The target is a Beta-Ig-H3/fasciclin protein from Streptomyces, possibly a single domain of it. Its site is made mostly of beta strands, where valine, leucine and tyrosine side chains form a hydrophobic patch alongside acidic residues and accessible backbone. Every structure and binding outcome here comes from prediction, and nothing has been measured.

Target sequence: MPVSLPKSPRLRGAFVRGAAVTAAVAGGLALSAPTASAAVGDTAPSCVSRTVYSTPDGFDVLLENKCASQMSVKVIVDYGGDSNCYVMSKNTVQVFVYEGIFGSYHKTVLC

Starting binder, an 85-residue minibinder: QHLSEPERMLKIKLAMQVIQQVEDLMKQGKMTEKEQPRYLRILEDEFAPDGDPDILQMIQDLKKQFAAYNKEQRKKNGGKNHQNQ

Backbone model:
Amino acid sequence: MPVSLPKSPRLRGAFVRGAAVTAAVAGGLALSAPTASAAVGDTAPSCVSRTVYSTPDGFDVLLENKCASQMSVKVIVDYGGDSNCYVMSKNTVQVFVYEGIFGSYHKTVLC
Amino acid sequence: QHLSEPERMLKIKLAMQVIQQVEDLMKQGKMTEKEQPRYLRILEDEFAPDGDPDILQMIQDLKKQFAAYNKEQRKKNGGKNHQNQ
């Protein structure tokens, strides 16, 4: 049964974004995680540069590890297959070529 | 030309890494003809936007490697399809 009759009734639209669940937690969690440690699955730091090229039947990603250390990263693709995990030494590049008209670049994550 | 010499040398090194990755794919037989121009475009757009002659030469050399690879792949496929011996 869809409760999204007109648009976002009281149960879905605004409640999802400013949901009391997230508001109740946000007050406590905003400063409770001071650690800079990145975990597997987290978005890769910005020192792993990504350049995305759209093509008629997919996209390409140029990854560059500008970090001070080795980084293990992969490209997450919406509606398609993700890349393998790339183990990238500092100051290296990796190209990922995706073929598929429905898949889109989502993000680059640690793996 | 607004790259410093260390920045230029790093770009050349990184372009060589892209080429090494392509060469590895060719050795594994995993390079398709439709992927080849996408690697060339990345090299041209990201590593040679100012026309660095060293990088342009690397791109030309890669085009020759693609042509040889494609010819070798067609020979294997054609031989299997048309040659019964």

Two binder helices meet the site. The first lies along target residues Asn91 to Val95 and hydrogen bonds to their backbone. The second covers target Tyr53, Leu62, Val95 and Val97 and reaches the acidic Asp60 and Glu99. The starting design is the first running best.

## Variant 1: p.Ile42Tyr

Binder Ile42, on the second helix, sits against target Tyr53, Leu62 and Val95. With tyrosine here, the design ranks far lower, and no reliable binding arrangement emerges. The larger ring and its hydroxyl probably fit poorly into a hydrophobic space that accommodates isoleucine.

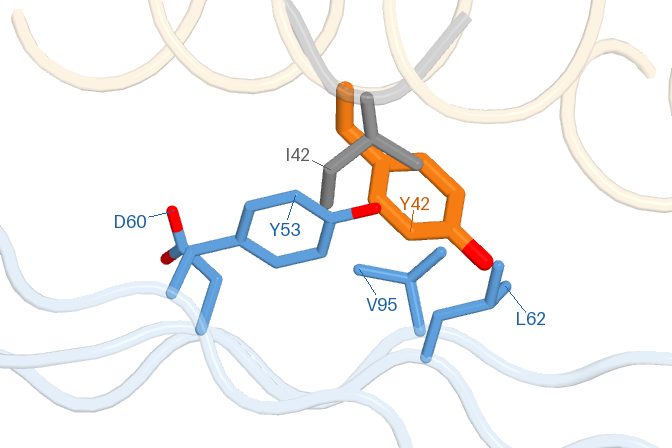
The p.Ile42Tyr change is overlaid on the earlier pose, with the old side chain gray, the new one orange, and target Tyr53, Asp60, Leu62 and Val95 blue. In every panel, a dashed line is a polar contact in that particular model; the text follows the consensus of the predictions, so the two can differ.

## Variant 2: p.Gln21Phe

On the first helix, binder Gln21 hydrogen bonds to target Gln94 and to the backbone of Val93 and Val95. Phenylalanine is predicted to diminish binding greatly. The ring rests on target Val95 and Val97, the binder shifts, and its Arg38 loses backbone bonds to target Phe59 and Tyr98. Hydrophobic contact seems a poor substitute for an amide that holds the helix in register with the strand.

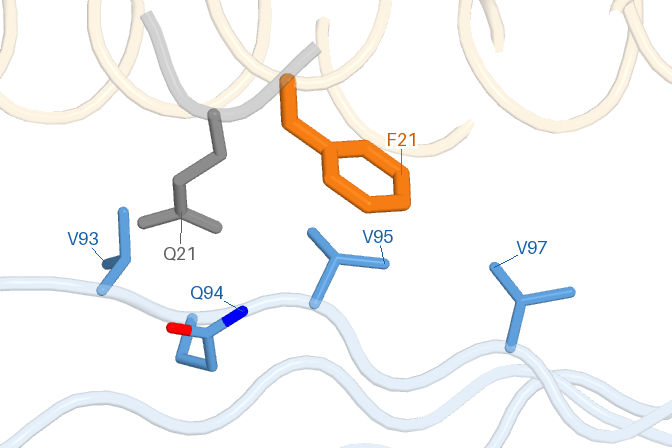
The p.Gln21Phe change is shown with target Val93, Gln94, Val95 and Val97.

## Variant 3: p.Gln17Trp/p.Phe47Tyr

Binder Gln17, on the first helix, bonds to the backbone of target Asn91 and Val93, while Phe47 on the second touches target Leu62. The pair ranks far lower and cannot be placed with confidence. Tryptophan may crowd the strand, or the added hydroxyl may sit badly beside leucine, but the effects cannot be separated.

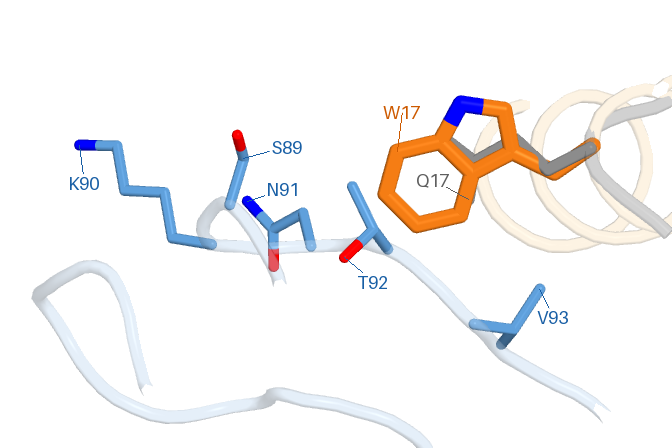
The p.Gln17Trp change is overlaid on the earlier pose beside target Ser89 through Val93.

## Variant 4: p.Thr32Gln/p.Ile42Glu

Thr32, in a binder loop, only grazes target Glu99, whereas binder Ile42 lies on the hydrophobic patch. Together the changes are predicted to diminish binding sharply, leaving no dependable pose. The cost of burying a carboxylate against target Leu62 and Val95 is a plausible cause, although the loop change may contribute.

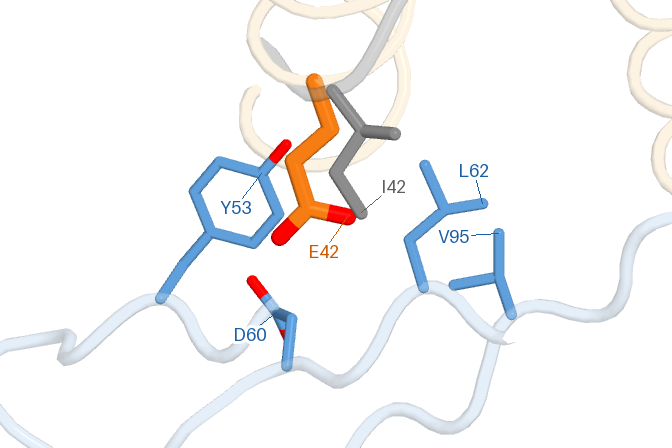
The p.Ile42Glu change appears on the earlier pose with target Tyr53, Asp60, Leu62 and Val95.

## Variant 5: p.Gln21Asn/p.Glu46Leu

Binder Gln21 bonds to the target strand, and Glu46, on the second helix, hydrogen bonds to target Tyr53 and touches Leu62. This variant ranks far lower, and its placement is uncertain. Asparagine keeps the amide but may fall short of the strand, while leucine removes a polar group. Either could be responsible.

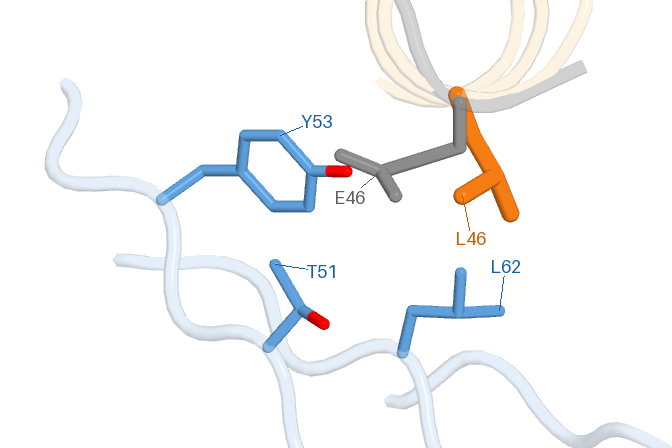
The p.Glu46Leu change is laid onto the earlier pose near target Thr51, Tyr53 and Leu62.

## Variant 6: p.Glu46Leu

Leucine now replaces binder Glu46, the neighbor of target Tyr53 and Leu62, with no accompanying change. Again the design ranks far lower. Leu46 touches only target Leu62, binder Phe47 loses its own contact there, and binder Asp45 takes up a hydrogen bond to target Tyr53. A purely hydrophobic residue at position 46 may disturb the local packing.

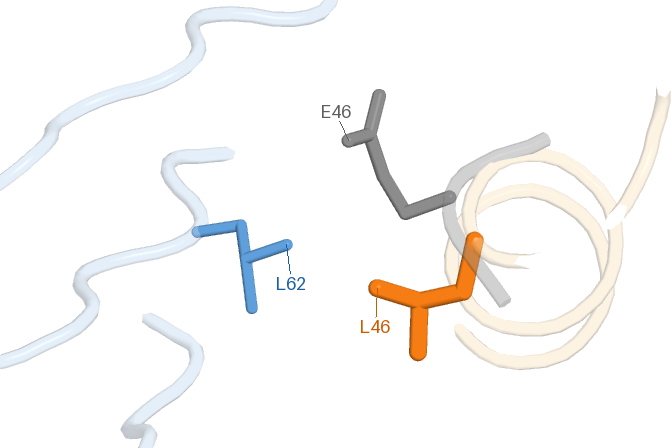
The p.Glu46Leu change is shown beside target Leu62, with the old binder laid onto the new pose.

## Variant 7: p.Arg38His/p.Glu46Met

Binder Arg38, on the second helix, forms salt bridges with target Asp60 and Glu99 and bonds to the backbone of Phe59 and Tyr98. Binder Glu46 bonds to target Tyr53. Replacing both is predicted to diminish binding greatly.

His38 hydrogen bonds to target Asp60 but makes neither the salt bridges nor the backbone bonds, and Met46 keeps only packing contacts. Histidine probably lacks the reach and charge of arginine, though its share of the loss is not isolated.

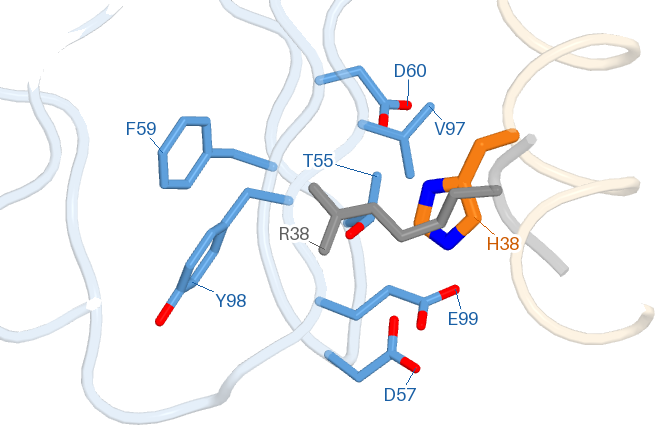
The p.Arg38His change is shown among target Thr55, Phe59, Asp60, Val97, Tyr98 and Glu99.

## Variant 8: p.Gln17Leu

Binder Gln17 leans on target Thr92 while bonding to the backbone of Asn91 and Val93. The leucine variant ranks lower. It keeps the Thr92 contact but cannot form the hydrogen bonds, which appear to help in the starting interface.

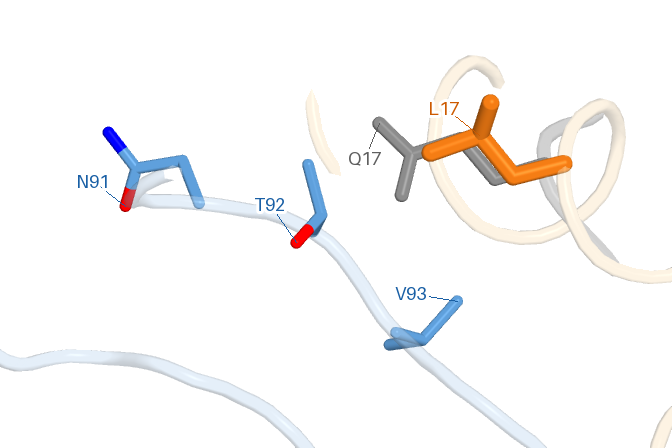
The p.Gln17Leu change appears next to target Asn91, Thr92 and Val93.

## Variant 9: p.Gln21Glu

Glutamate replaces the similarly shaped binder Gln21, which bonds to target Gln94 and the backbone on either side of it. The result ranks far lower, with no trustworthy pose. An amide both donates and accepts hydrogen bonds, whereas a carboxylate only accepts, so pairing with the strand probably breaks down. Negative charge may also be unwelcome at this acidic site.

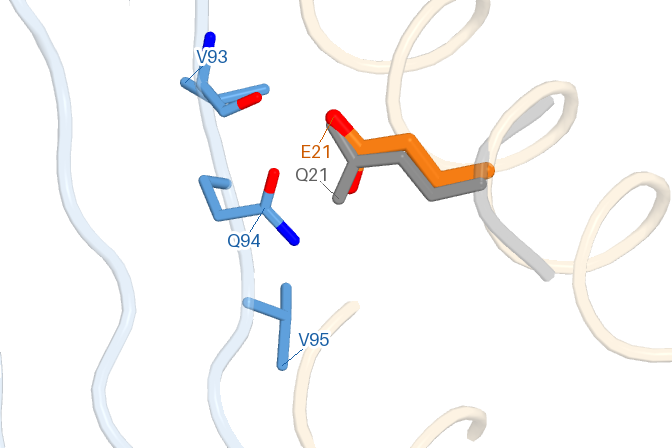
The p.Gln21Glu change is overlaid on the earlier pose with target Val93, Gln94 and Val95.

## Variant 10: p.Gln21Asp

Aspartate takes the place of binder Gln21 opposite target Val93, Gln94 and Val95. It is predicted to diminish binding severely, and the binder finds no settled position. It likely shares glutamate's lack of a donor, with less reach besides. The starting design is still the running best.

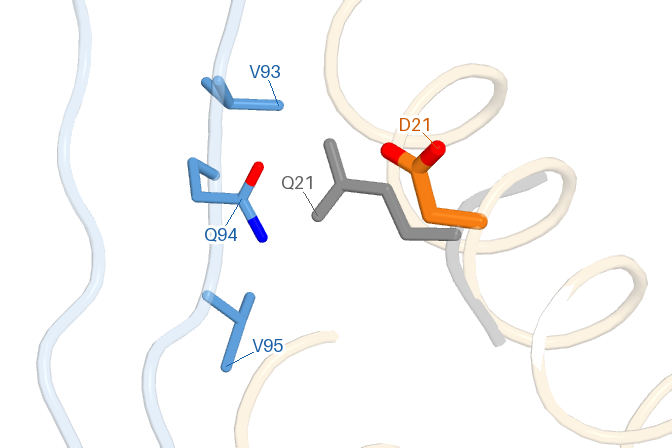
The p.Gln21Asp change is laid onto the earlier pose beside target Val93, Gln94 and Val95.

## Variant 11: p.Asp45Glu/p.Pro49Ala

Binder Asp45, on the second helix, just brushes target Tyr53, and Pro49, in the following loop, has no consistent target contact. This variant ranks higher and becomes the running best, so both changes carry forward.

Glu45 still only brushes Tyr53 and Ala49 gains no steady partner, so the contacts do not explain the gain. Both new residues favor helices more than the old ones, which might steady this end of the helix.

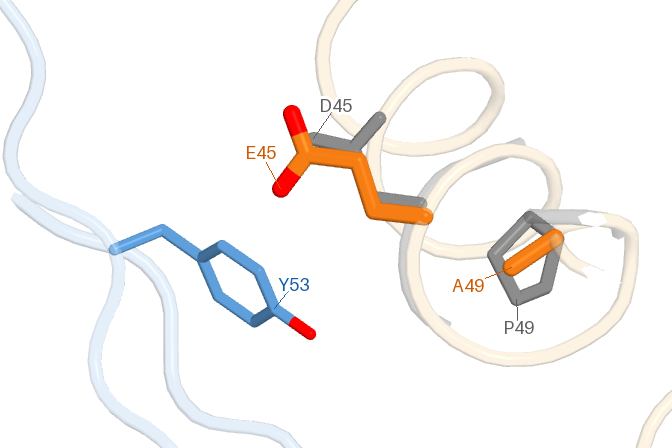
The p.Asp45Glu/p.Pro49Ala changes are shown with target Tyr53.

## Variant 12: p.Arg38Leu

In the new running best, binder Arg38 still bridges target Asp60 and Glu99 and bonds to the backbone of Phe59 and Tyr98. Leucine ranks far lower and yields no convincing complex. It can supply none of those polar interactions, which suggests that the arginine is a principal anchor.

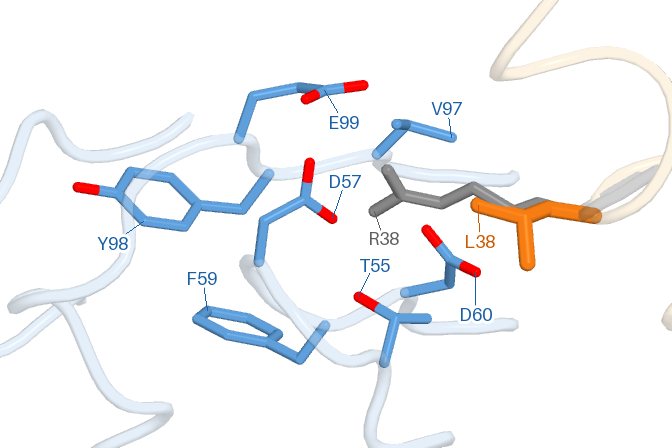
The p.Arg38Leu change appears on the earlier pose among target Thr55, Phe59, Asp60, Tyr98 and Glu99.

## Variant 13: p.Gln21Ile

Binder Gln21 here bonds to target Gln94 and the backbone of Val95. Isoleucine is predicted to diminish binding. It hardly reaches the strand and the pose moves, taking binder Ile42 off target Val95 and bringing binder Glu46 near the like charge of target Glu64. As with phenylalanine, losing the amide seems to let the binder slip.

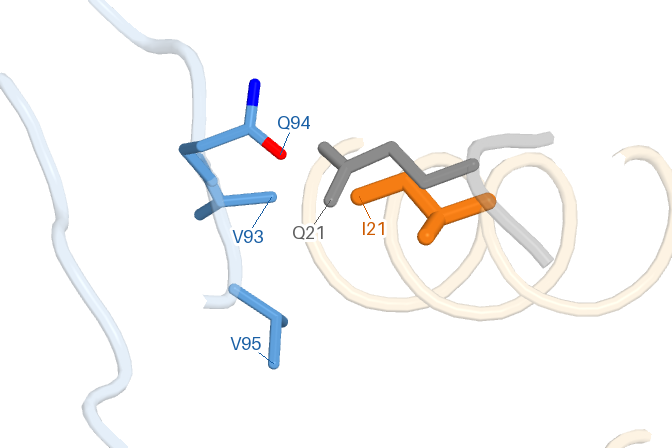
The p.Gln21Ile change is shown opposite target Val93, Gln94 and Val95.

## Variant 14: p.Glu46His

Binder Glu46 hydrogen bonds to target Tyr53 and lies against both it and Leu62. Histidine is predicted to boost binding and joins the running best. His46 touches only Leu62, so the Tyr53 bond is evidently dispensable, and no new contact accounts for the gain. Histidine may help by removing negative charge near target Glu64 while remaining polar, unlike leucine or methionine.

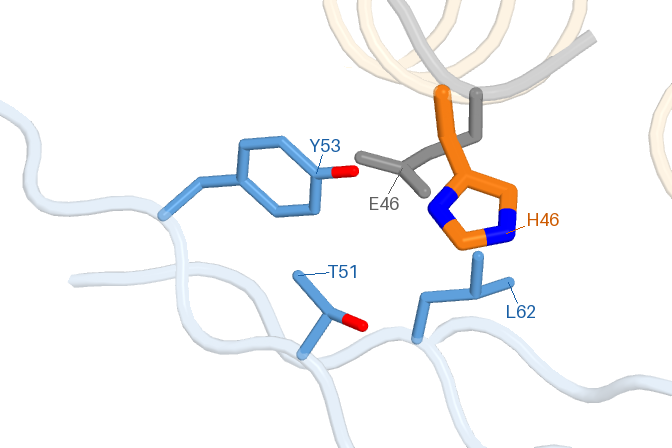
The p.Glu46His change appears with target Thr51, Tyr53 and Leu62.

## Variant 15: p.Leu14Lys/p.Glu35Phe

Binder Leu14, on the first helix, touches target Glu64, Thr92 and Val93, and Glu35, on the second, touches target Val97. The pair ranks higher, and both changes enter the running best.

Lys14 forms a salt bridge with target Glu64 while lying along Asn91 and Val93, and Phe35 covers target Val97 and Glu99. Binder His46 gains a hydrogen bond to target Glu64, although binder Lys34 loses a salt bridge to target Asp57. Both changes make the binder less negative, which probably suits this surface, but neither can be credited alone.

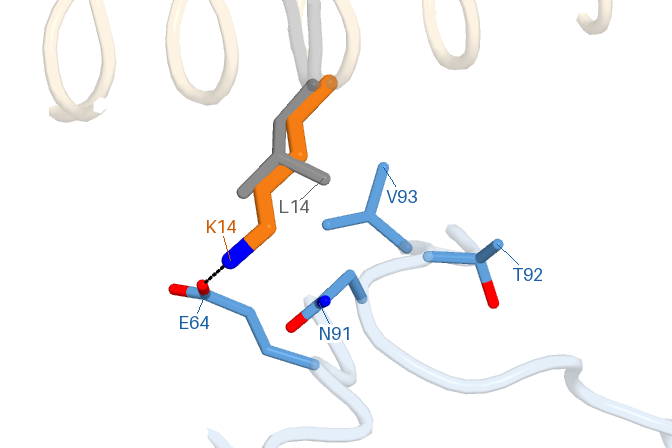
The p.Leu14Lys change is shown with target Glu64, Asn91, Thr92 and Val93.

## Variant 16: p.Leu10Gln/p.Arg41Met

Binder Leu10, on the first helix, contacts target Asn91. Arg41, on the second, rests on target Tyr53 and bonds to the backbone of Ser54. The variant ranks far lower than the running best.

Both new residues keep the packing, but the Ser54 bond disappears, the pose shifts, and binder Arg38 loses its salt bridge to target Glu99. Removing the charge and hydrogen bond of Arg41 may loosen the second helix, though a role for Gln10 cannot be excluded.

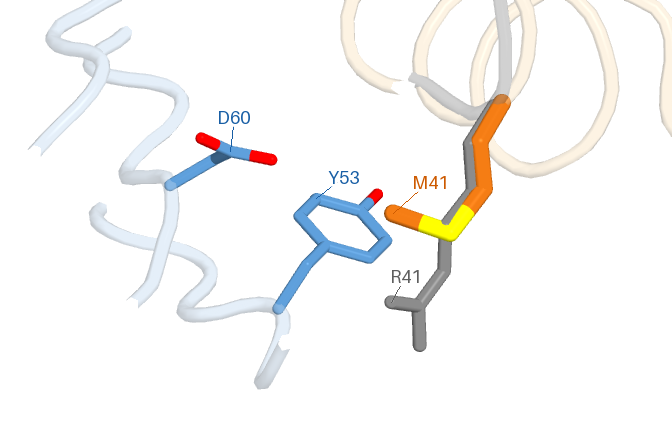
The p.Arg41Met change is shown near target Tyr53 and Asp60, with the old binder laid onto the new pose.

## Variant 17: p.Gln17Val

Binder Gln17 now touches target Thr92 and Val93 and bonds to the Val93 backbone. Valine leaves predicted binding about the same and is not adopted. It keeps only the packing against Val93. The hydrogen bond may matter less now that nearby binder Lys14 helps to hold the first helix.

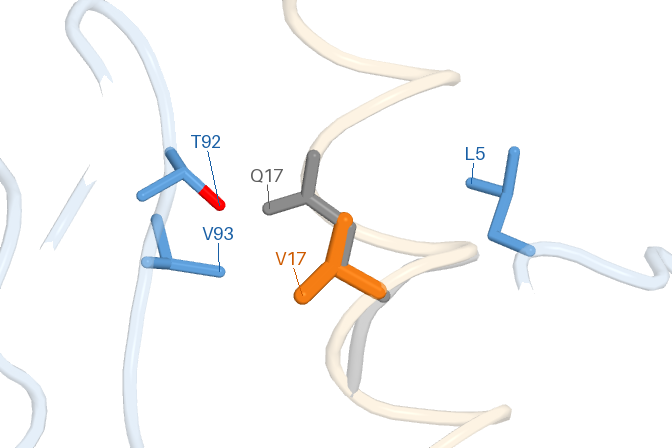
The p.Gln17Val change appears with target Leu5, Thr92 and Val93, the old binder overlaid on the new pose.

## Variant 18: p.Leu10Thr/p.Gln17Leu

Binder Leu10 lies against target Asn91, and binder Gln17 against target Thr92 and Val93. The pair ranks about level with the running best, which stays in place. Thr10 has no lasting contact, and Leu17 keeps the packing without the backbone bond. Leucine at position 17 ranks lower in the starting design, so its effect seems to depend on the surrounding residues.

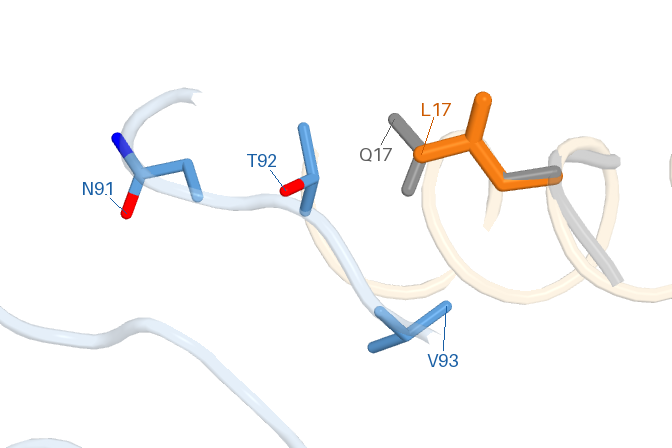
The p.Gln17Leu change is shown alongside target Asn91, Thr92 and Val93.

## The best design and what the target wants

Variant 15 is the best overall. It carries p.Leu14Lys/p.Glu35Phe/p.Asp45Glu/p.Glu46His/p.Pro49Ala, ranks far higher than the starting design, and has a confidently predicted interface.

Final sequence: QHLSEPERMLKIKKAMQVIQQVEDLMKQGKMTEKFQPRYLRILEEHFAADGDPDILQMIQDLKKQFAAYNKEQRKKNGGKNHQNQ

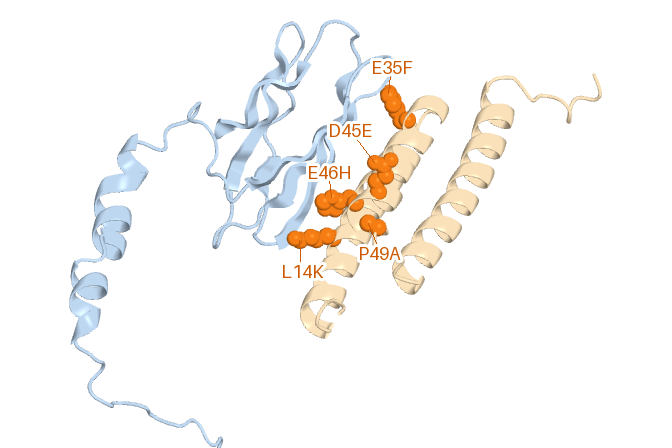
The whole final complex shows the target in pale blue and the binder in pale orange, with side chains that differ from the start as orange spheres.

The predictions favor a binder with two polar anchors around a compact hydrophobic center. Glutamine at binder position 21 offers a neutral amide long enough to pair with the target strand from Val93 to Val95. Arginine at 38 engages target Asp60, Glu99 and the adjacent backbone. Isoleucine at 42 fits against target Tyr53, Leu62 and Val95. Binder Val18, Tyr39 and Phe47 complete the packing, though none is tested alone, and Arg41 looks worth keeping on the evidence of one paired change.

Around that center, the predictions favor less negative charge facing the target's acids. That means histidine at binder position 46 and, taken together, lysine at 14 beside target Glu64 and phenylalanine at 35 over target Val97. Binder Glu45 and Ala49 are favored as a pair, for reasons the contacts leave open. Positions 10 and 17 appear tolerant once the other changes are present.

The predictions argue against exchanging the amide at 21 for an acid or a hydrophobic group, giving up the arginine at 38, putting a bulky ring or probably an acid at 42, and placing leucine at 46. On this target, added hydrophobic surface is not predicted to make up for a lost polar anchor.